Side-chain substitutions in a minibinder against the multidrug resistance operon repressor

This site on the bacterial multidrug resistance operon repressor poses a problem of mixed chemistry. A binder must cover a largely helical surface of nonpolar side chains while accommodating the glutamates, arginines and lysine around them. The binder reviewed here has 74 residues and lays its first helix along the site, with further contacts from its second. All structures and binding effects are computed predictions, not laboratory measurements.

Target sequence: MNMVKKTESQAEKVRKGSTGWMFKILCTSLDAEMSRELKHLGLNLGQFAVLMTLSEAEGLTQSEIGKKITMPGYATTRTIDALEEKRFVERRKDDRSRRSHRIYLTEQSRRIVPQLFTIIGKVNEHLLSTLSPKEQKDLVKILTKLVLSRTE

Starting binder sequence: GLEALLDKIESHLLNAEQQAEYLAAWFGREYRETGDEGKKKEYVETFRESLAKVIEEFLRKAAAAVEAERRRQQ

The predicted pose of the binder on its target:
């Protein structure tokens, strides 16, 4: 049969219906928008992740931070070095261990933390703008179930 | 229509509530962890200022939605 229907291929239909593919599309969009907003503060996504981690718990070592955000050790060091150069974080020697440093937010970065929340809000609002309030609430419930199942 | 306007305002409210939750968690932790009474007072004031900005932005967005709907009905 020489007729080729001008419809989506079966493989394309499967891909478009895949939750994994849909998550990748949304995450890529979120990363792009978040990066644009963070540029106004002179931050990239990695630096944002470190600052958010420290906003939850200061005094972590570089290794602990890298583990929490799943960042390779070398990249974690470079990210923290850049933040220290910008005076957003500081390294303090551990009084009980001269071989380790613990990472703390500076007063400069503490003033930025609320602005990070504003950026998160703006990005989330844009992402969810086509959904009704009920759909937004339902989406959060569904995503929460999925996230919690992965933290067994 | 009115239903669509109310949905838009509620969407802005949901977003503002999330930002307020972030602020409360952050400033609440800072307040509890400091031993300095001067810093506690500073954190309360900074929290109030930050929350006021969230509320002001919500009100601005809600007012804009109301005005846009009024113009469509003219």
């Amino acid at each position: 049969m020489n007729m080729v229907k001008k419809t989506e291929s079966q493989a394309e239909k499967v891909r478009k219906g895949s939750t994994g593919w849909m998550f990748k599309i949304l995450c890529t969009s979120l990363d792009a928008e978040m990066s644009r907003e963070l540029k106004h503060l002179g931050l990239n996504l990695g630096q944002f992740a470190v600052l958010m981690t420290l906003s939850e718990a200061e005094g972590l070592t570089q290794s602990e931070i890298g583990k929490k955000i799943t960042m390779p050790g070398y990249a974690t060091t470079r990210t923290i070095d850049a933040l220290e150069e910008k005076r957003f974080v500081e390294r303090r020697k551990d009084d009980r261990s001269r071989r380790s440093h613990r990472i703390y937010l500076t007063e400069q970065s503490r003033r930025i933390v609320p602005q990070l929340f504003t950026i998160i809000g703006k990005v989330n609002e844009h992402l969810l703008s086509t959904l009704s309030p009920k759909e937004q609430k339902d989406l959060v419930k569904i995503l929460t179930k999925l996230v919690l199942s992965r933290t067994e | 229509g009115l239903e669509a306007l109310l949905d838009k305002i509620e969407s802005h409210l949901l977003n503002a509530e999330q930002q307020a939750e972030y602020l409360a968690a952050w400033f609440g932790r800072e307040y509890r962890e400091t031993g300095d009474e001067g810093k506690k007072k500073e954190y309360v004031e900074t929290f109030r200022e930050s929350l006021a900005k969230v509320i002001e932005e919500f009100l601005r967005k809600a007012a804009a939605a109301v005005e846009a709907e009024r113009r469509r009905q003219q």

Each candidate is compared with the parent sequence, the best design so far, which at first is the starting binder.

H12R/W26F changes two residues of the first helix. Binder His12 hydrogen-bonds to target Glu125, and binder Trp26 rests against target Ser55, Leu105, Arg110, Val113 and Phe117. The pair leaves the predicted hold on the target about as it was, and the parent sequence stays. Arg12 forms a salt bridge with Glu125, and Phe26 keeps the tryptophan's neighbors, suggesting that a smaller aromatic ring can serve here. Elsewhere, binder Tyr43 gains contact with target Glu107 and Arg110, while binder Tyr22 loses target Ile120.

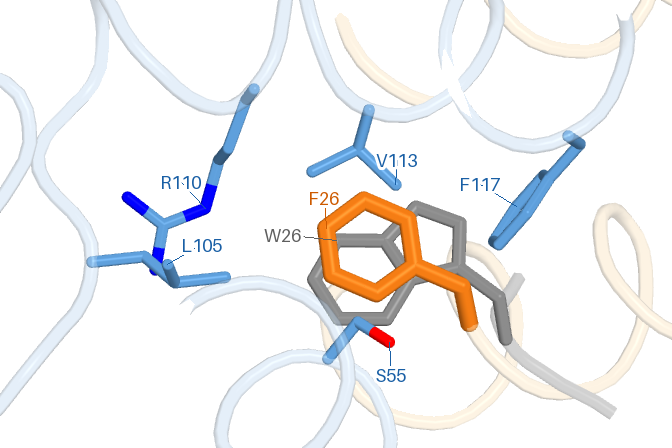
W26F beside target Ser55, Leu105, Arg110, Val113 and Phe117, with the old side chain gray, the new one orange and target residues blue. Dashes in these pictures mark polar contacts in a single prediction; the text goes by what most predictions agree on, which may be fewer bonds.

Q19Y/W26L replaces the same tryptophan along with binder Gln19, which lies against target Gly121. This form is predicted to perform far worse than the parent sequence and is dropped. It cannot be placed reliably on the target. Leucine may cover too little of the nonpolar patch, or tyrosine may fit poorly so near the target backbone.

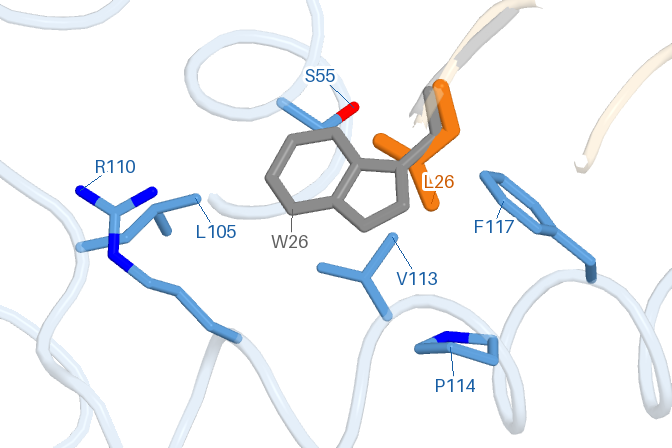
W26L, laid onto the parent's pose, near target Ser55, Leu105, Arg110, Val113 and Phe117.

Q19F/Y22I again alters the residue facing target Gly121, together with binder Tyr22, which touches target Phe117 and Ile120. The binder is now expected to bind far less readily, so neither substitution is kept. Its binding geometry is uncertain, though short, branched isoleucine is plausibly a poor replacement for an aromatic ring.

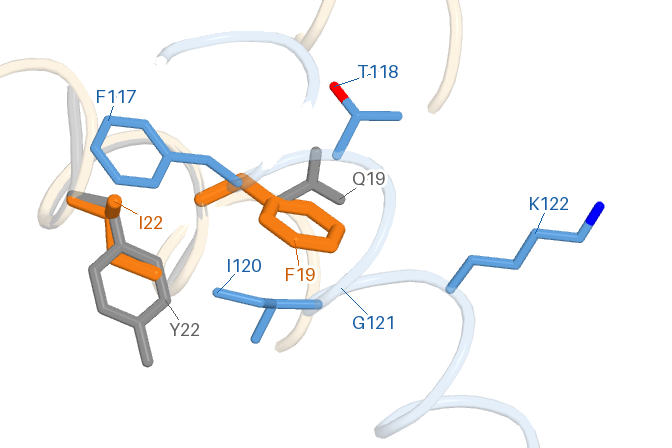
Q19F/Y22I, laid onto the parent's pose, near target Phe117, Thr118, Ile120, Gly121 and Lys122.

Q19N/K61N shortens the amide beside target Gly121 and replaces binder Lys61, a second-helix residue that lies against target Glu125 and forms a salt bridge with it. The prediction is a large setback, and the parent sequence stands. No dependable complex emerges. Lost reach at either position or the lost charge pair could be responsible.

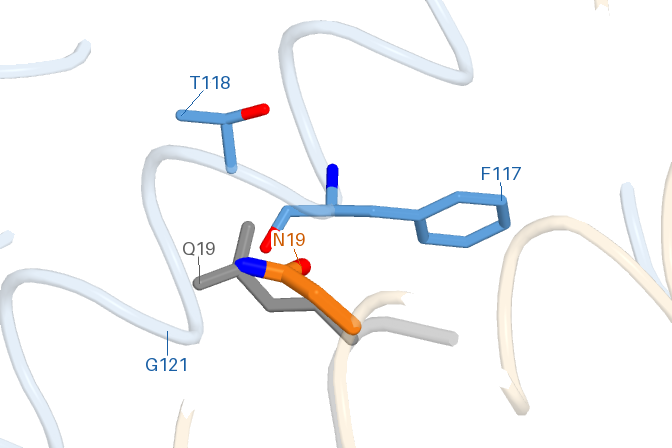
Q19N with target Phe117, Thr118 and Gly121.

R29Y/K61G removes that lysine as well as binder Arg29, which hydrogen-bonds to the backbone of target Ser55 and touches Glu56. The modelled hold becomes far looser, and the candidate is set aside. Its contacts cannot be assigned, but it gives up positive charge near acidic target residues, and glycine may also destabilize the second helix.

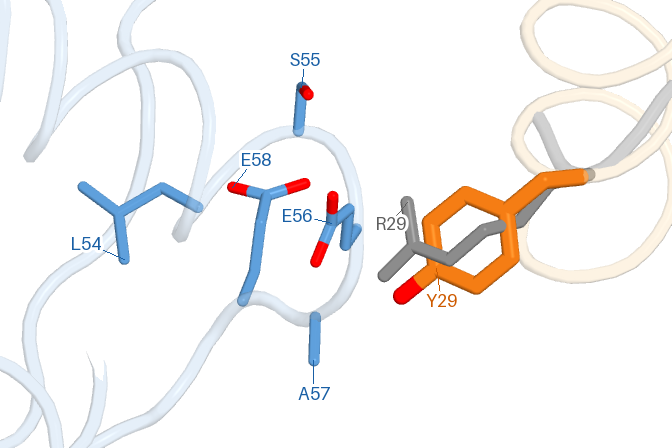
R29Y, laid onto the parent's pose, beside target Leu54 through Glu58.

E10K/K61I replaces the salt-bridge partners of target Lys137 and Glu125, respectively; binder Glu10 also touches target Pro133. This form is computed to perform far worse than the parent sequence and is not retained. Its placement is unresolved. A lysine at position 10 might repel Lys137, and isoleucine offers Glu125 no complementary charge.

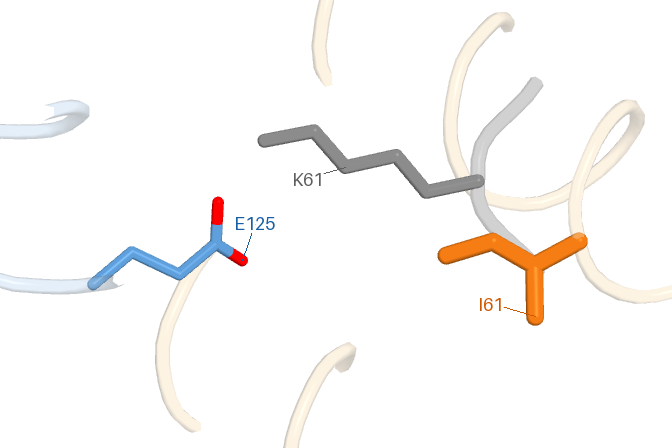
K61I, laid onto the parent's pose, with target Glu125.

S11H/F27L changes binder Ser11, hydrogen-bonded to target Gln136, and binder Phe27, which leans on target Pro114. The binder is predicted to bind less readily, so the parent sequence remains. Without a trustworthy structure, a disrupted hydrogen bond cannot be distinguished from poorer coverage of the proline.

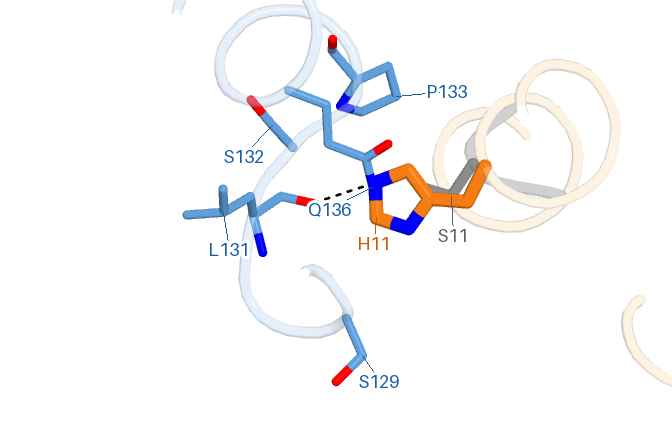
S11H with target Ser129, Leu131, Ser132, Pro133 and Gln136.

D7M/K61Y replaces binder Asp7, which touches target Pro133, and the lysine paired with target Glu125. It is expected to be a large setback and is dropped. The model settles on no clear arrangement. Asparagine, glycine, isoleucine and tyrosine at position 61 all accompany large losses, which points to the salt bridge, although each comes with another substitution.

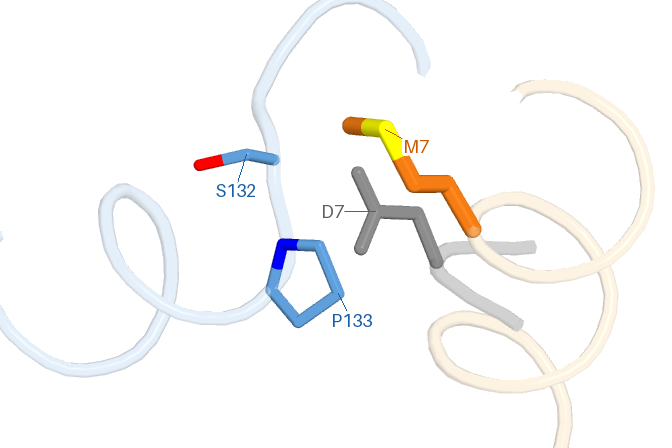
D7M with target Ser132 and Pro133.

L23I/W26D alters binder Leu23, which sits against target Pro114 and Phe117, and the tryptophan on the adjoining nonpolar patch. The computed hold is far looser, and the parent sequence is kept. The new contacts are unknown, but burying aspartate among nonpolar side chains would be costly, and isoleucine suits a helix less well than leucine.

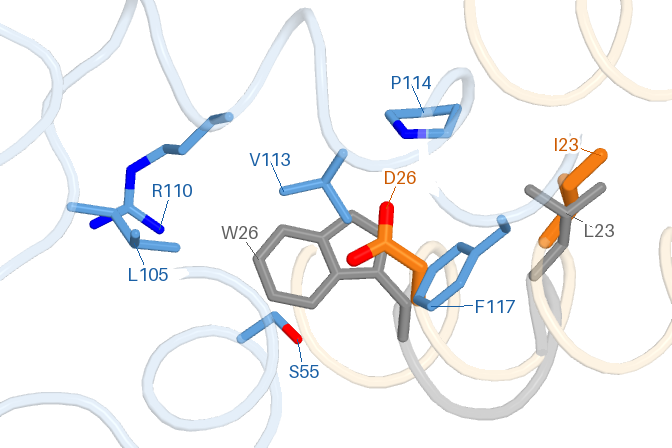
L23I/W26D with target Ser55, Leu105, Arg110, Val113, Pro114 and Phe117.

D7K/Y22H reverses the charge beside target Pro133 and exchanges the ring that meets target Phe117 and Ile120. This form is predicted to perform worse than the parent sequence and goes no further. Its position on the target is uncertain; the smaller, more polar histidine may cover those nonpolar residues less well.

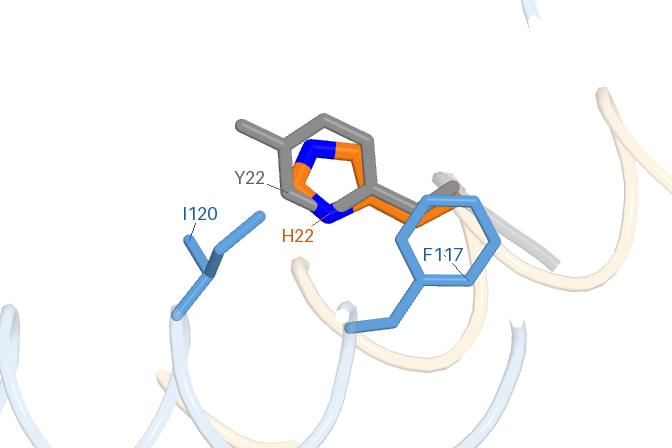
Y22H with target Phe117 and Ile120.

E30L/G38A replaces binder Glu30, which forms a salt bridge with target Arg110 but also lies near the like-charged target Glu58, and binder Gly38, a second-helix residue without persistent target contact. The binder is now expected to bind far more readily, and this becomes the parent sequence. Leu30 only grazes Arg110 and Ala38 makes no lasting contact, but binder Arg29 gains a salt bridge with Glu58. Relief of charge repulsion is a plausible cause, although alanine may also steady the helix.

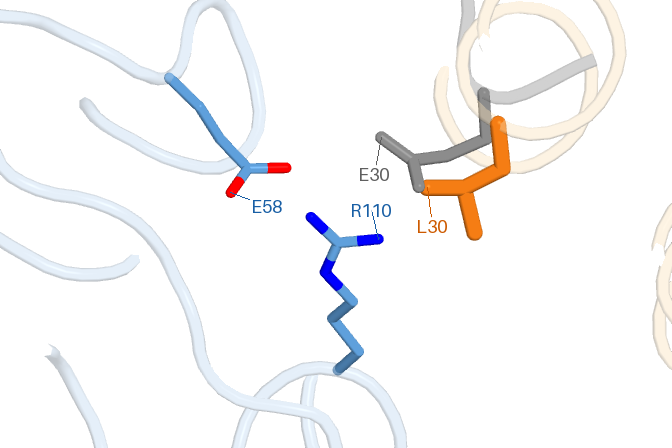
E30L with target Glu58 and Arg110.

L14K/Y22L changes binder Leu14, which in this parent touches target Pro133, Gln136 and Lys137, and binder Tyr22, which touches target Phe117. The prediction is a large setback, and neither is kept. Lys14 trades the leucine's packing for a position near Lys137, where repulsion is likely. Leu22 still reaches Phe117, though losing the ring may contribute.

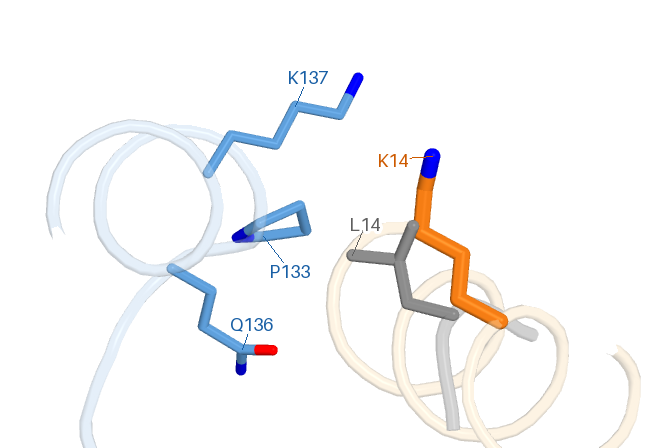
L14K with target Pro133, Gln136 and Lys137.

W26F/E42V replaces the tryptophan lying against target Ser55, Leu105, Arg110, Val113 and Phe117, plus binder Glu42, a second-helix residue with no stable target contact. The modelled hold is tighter, and both substitutions enter the parent sequence. Phe26 keeps the same partners and Val42 gains none, so the contacts do not explain the gain. Because H12R/W26F is about neutral on the starting binder, phenylalanine alone cannot be credited.

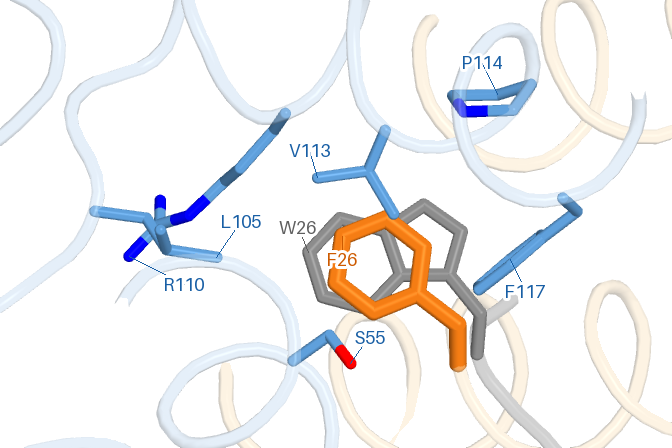
W26F with target Ser55, Leu105, Arg110, Val113, Pro114 and Phe117.

L23N/K39N replaces the leucine against target Pro114 and Phe117, and binder Lys39, which forms a salt bridge from the second helix to target Glu107. This form is computed to perform far worse than the parent sequence and is discarded. No reliable complex is obtained. A polar amide on the nonpolar patch and a missing charge pair are both plausible penalties.

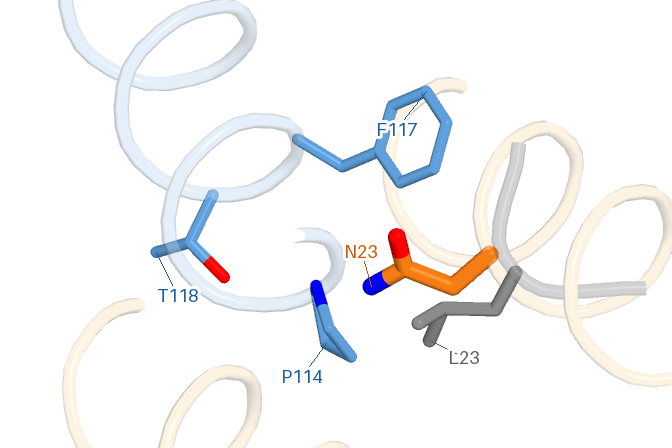
L23N with target Pro114, Phe117 and Thr118.

E10S/E49D changes the glutamate that touches target Pro133 and pairs with Lys137, and shortens binder Glu49, which has no regular target contact from the second helix. The binder is predicted to bind less readily, and the parent sequence stays. Ser10 still touches Pro133 but has no salt bridge. The cost may come from losing that attraction with little nonpolar surface in return, or from aspartate's weaker helix preference.

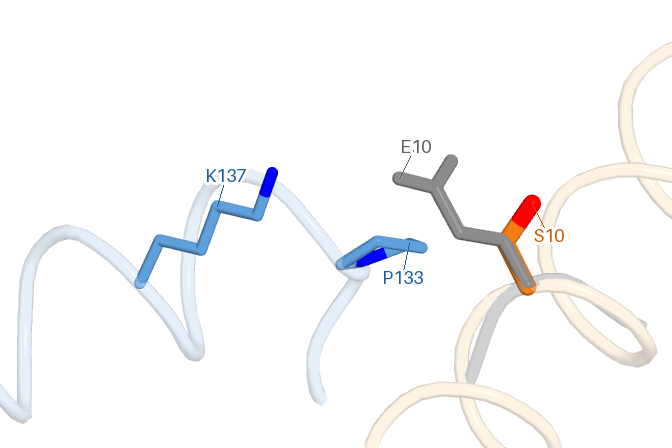
E10S with target Pro133 and Lys137.

N15T/Q19H changes binder Asn15 and Gln19, both against target Gly121, with Asn15 also hydrogen-bonded to its backbone. The pair is an expected setback and is not kept. Thr15 still touches Gly121 but hydrogen-bonds to target Glu125 instead, and His19 shifts to target Phe117 and Thr118. Binder Tyr22 regains target Ile120, while binder Lys61 loses its packing against Glu125. The original amides may fit the exposed backbone at the glycine better.

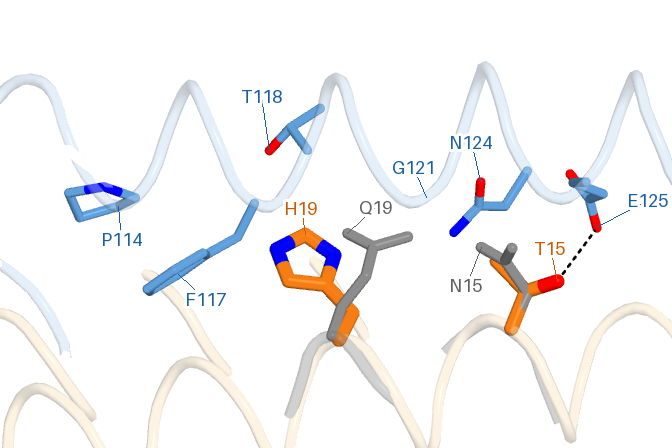
N15T/Q19H with target Phe117, Thr118, Gly121, Asn124 and Glu125.

E10V/F27M replaces the glutamate beside target Pro133 and Lys137 and the phenylalanine on target Pro114. The predicted hold is about as it was, so the parent sequence is unchanged. Val10 touches Pro133, Met27 has no consistent contact, and binder Asn15 picks up target Glu125. Neither the Lys137 salt bridge nor the ring at position 27 appears indispensable, though opposing effects could cancel.

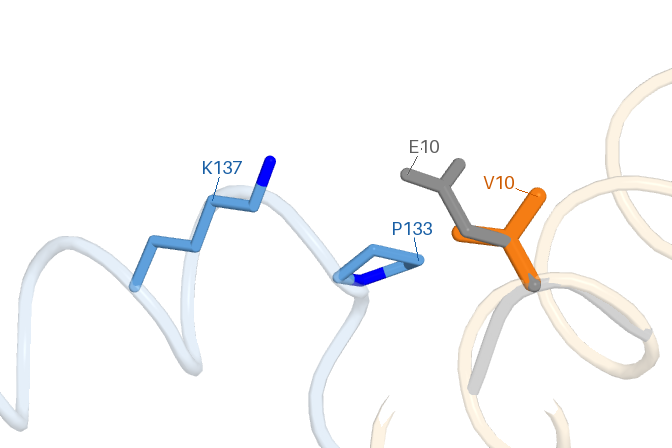
E10V with target Pro133 and Lys137.

A38G/T46M restores glycine at binder position 38 and replaces binder Thr46; neither second-helix residue has sustained target contact in the parent. This form is predicted to perform better and becomes the parent sequence. Met46 reaches target Arg111, Gly38 remains without a steady partner, and binder Tyr22 again meets target Ile120. The long methionine probably extends the interface along the arginine's hydrocarbon stem, although the substitutions are not tested separately. Alanine at position 38 appears dispensable.

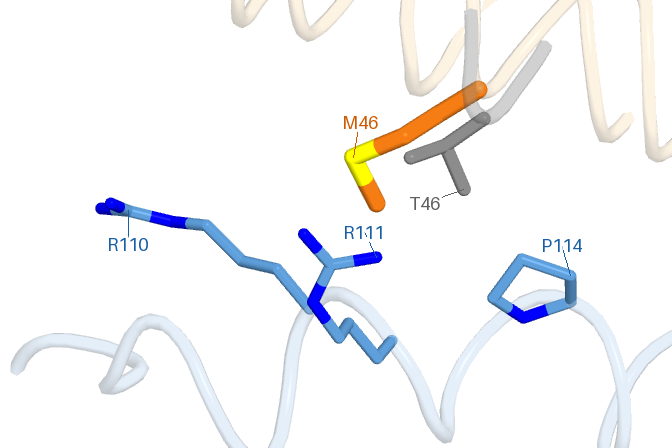
T46M with target Arg110, Arg111 and Pro114.

That candidate is the best of the series. It differs from the start by W26F/E30L/E42V/T46M, has a confidently modelled interface, and is predicted to bind far better.

Final binder sequence: GLEALLDKIESHLLNAEQQAEYLAAFFGRLYRETGDEGKKKVYVEMFRESLAKVIEEFLRKAAAAVEAERRRQQ

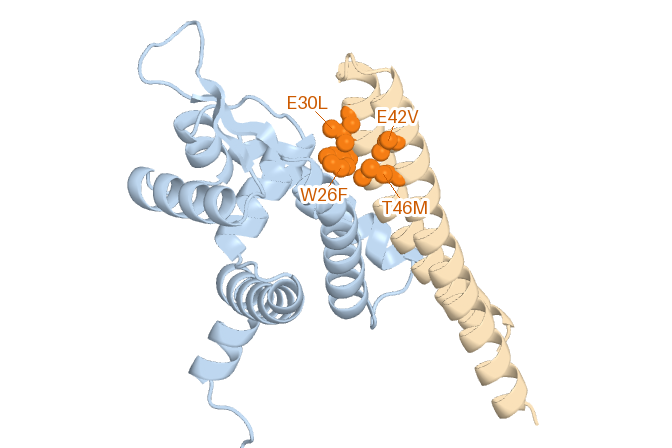
The final complex, with the target pale blue, the binder pale orange and side chains that differ from the start as orange spheres.

The predictions favor a nonpolar center on the binder's first helix, with the caution that every substitution comes in a pair. That means phenylalanine or tryptophan at position 26, Tyr22 and Leu23 around target Phe117, and Leu14 farther along against target Pro133 and Lys137. Binder Asn15 and Gln19 suit the surface at target Gly121. At the edges, the favored designs pair binder Arg29, Lys39 and Lys61 with target Glu58, Glu107 and Glu125, carry an uncharged leucine at position 30, and reach target Arg111 with Met46. Binder positions 10 and 27 show some tolerance. The predictions argue against like charges near target Glu58 or Lys137, small polar side chains in the nonpolar center, loss of the rings at binder positions 22 and 26, and replacement of binder Gln19 or Lys61.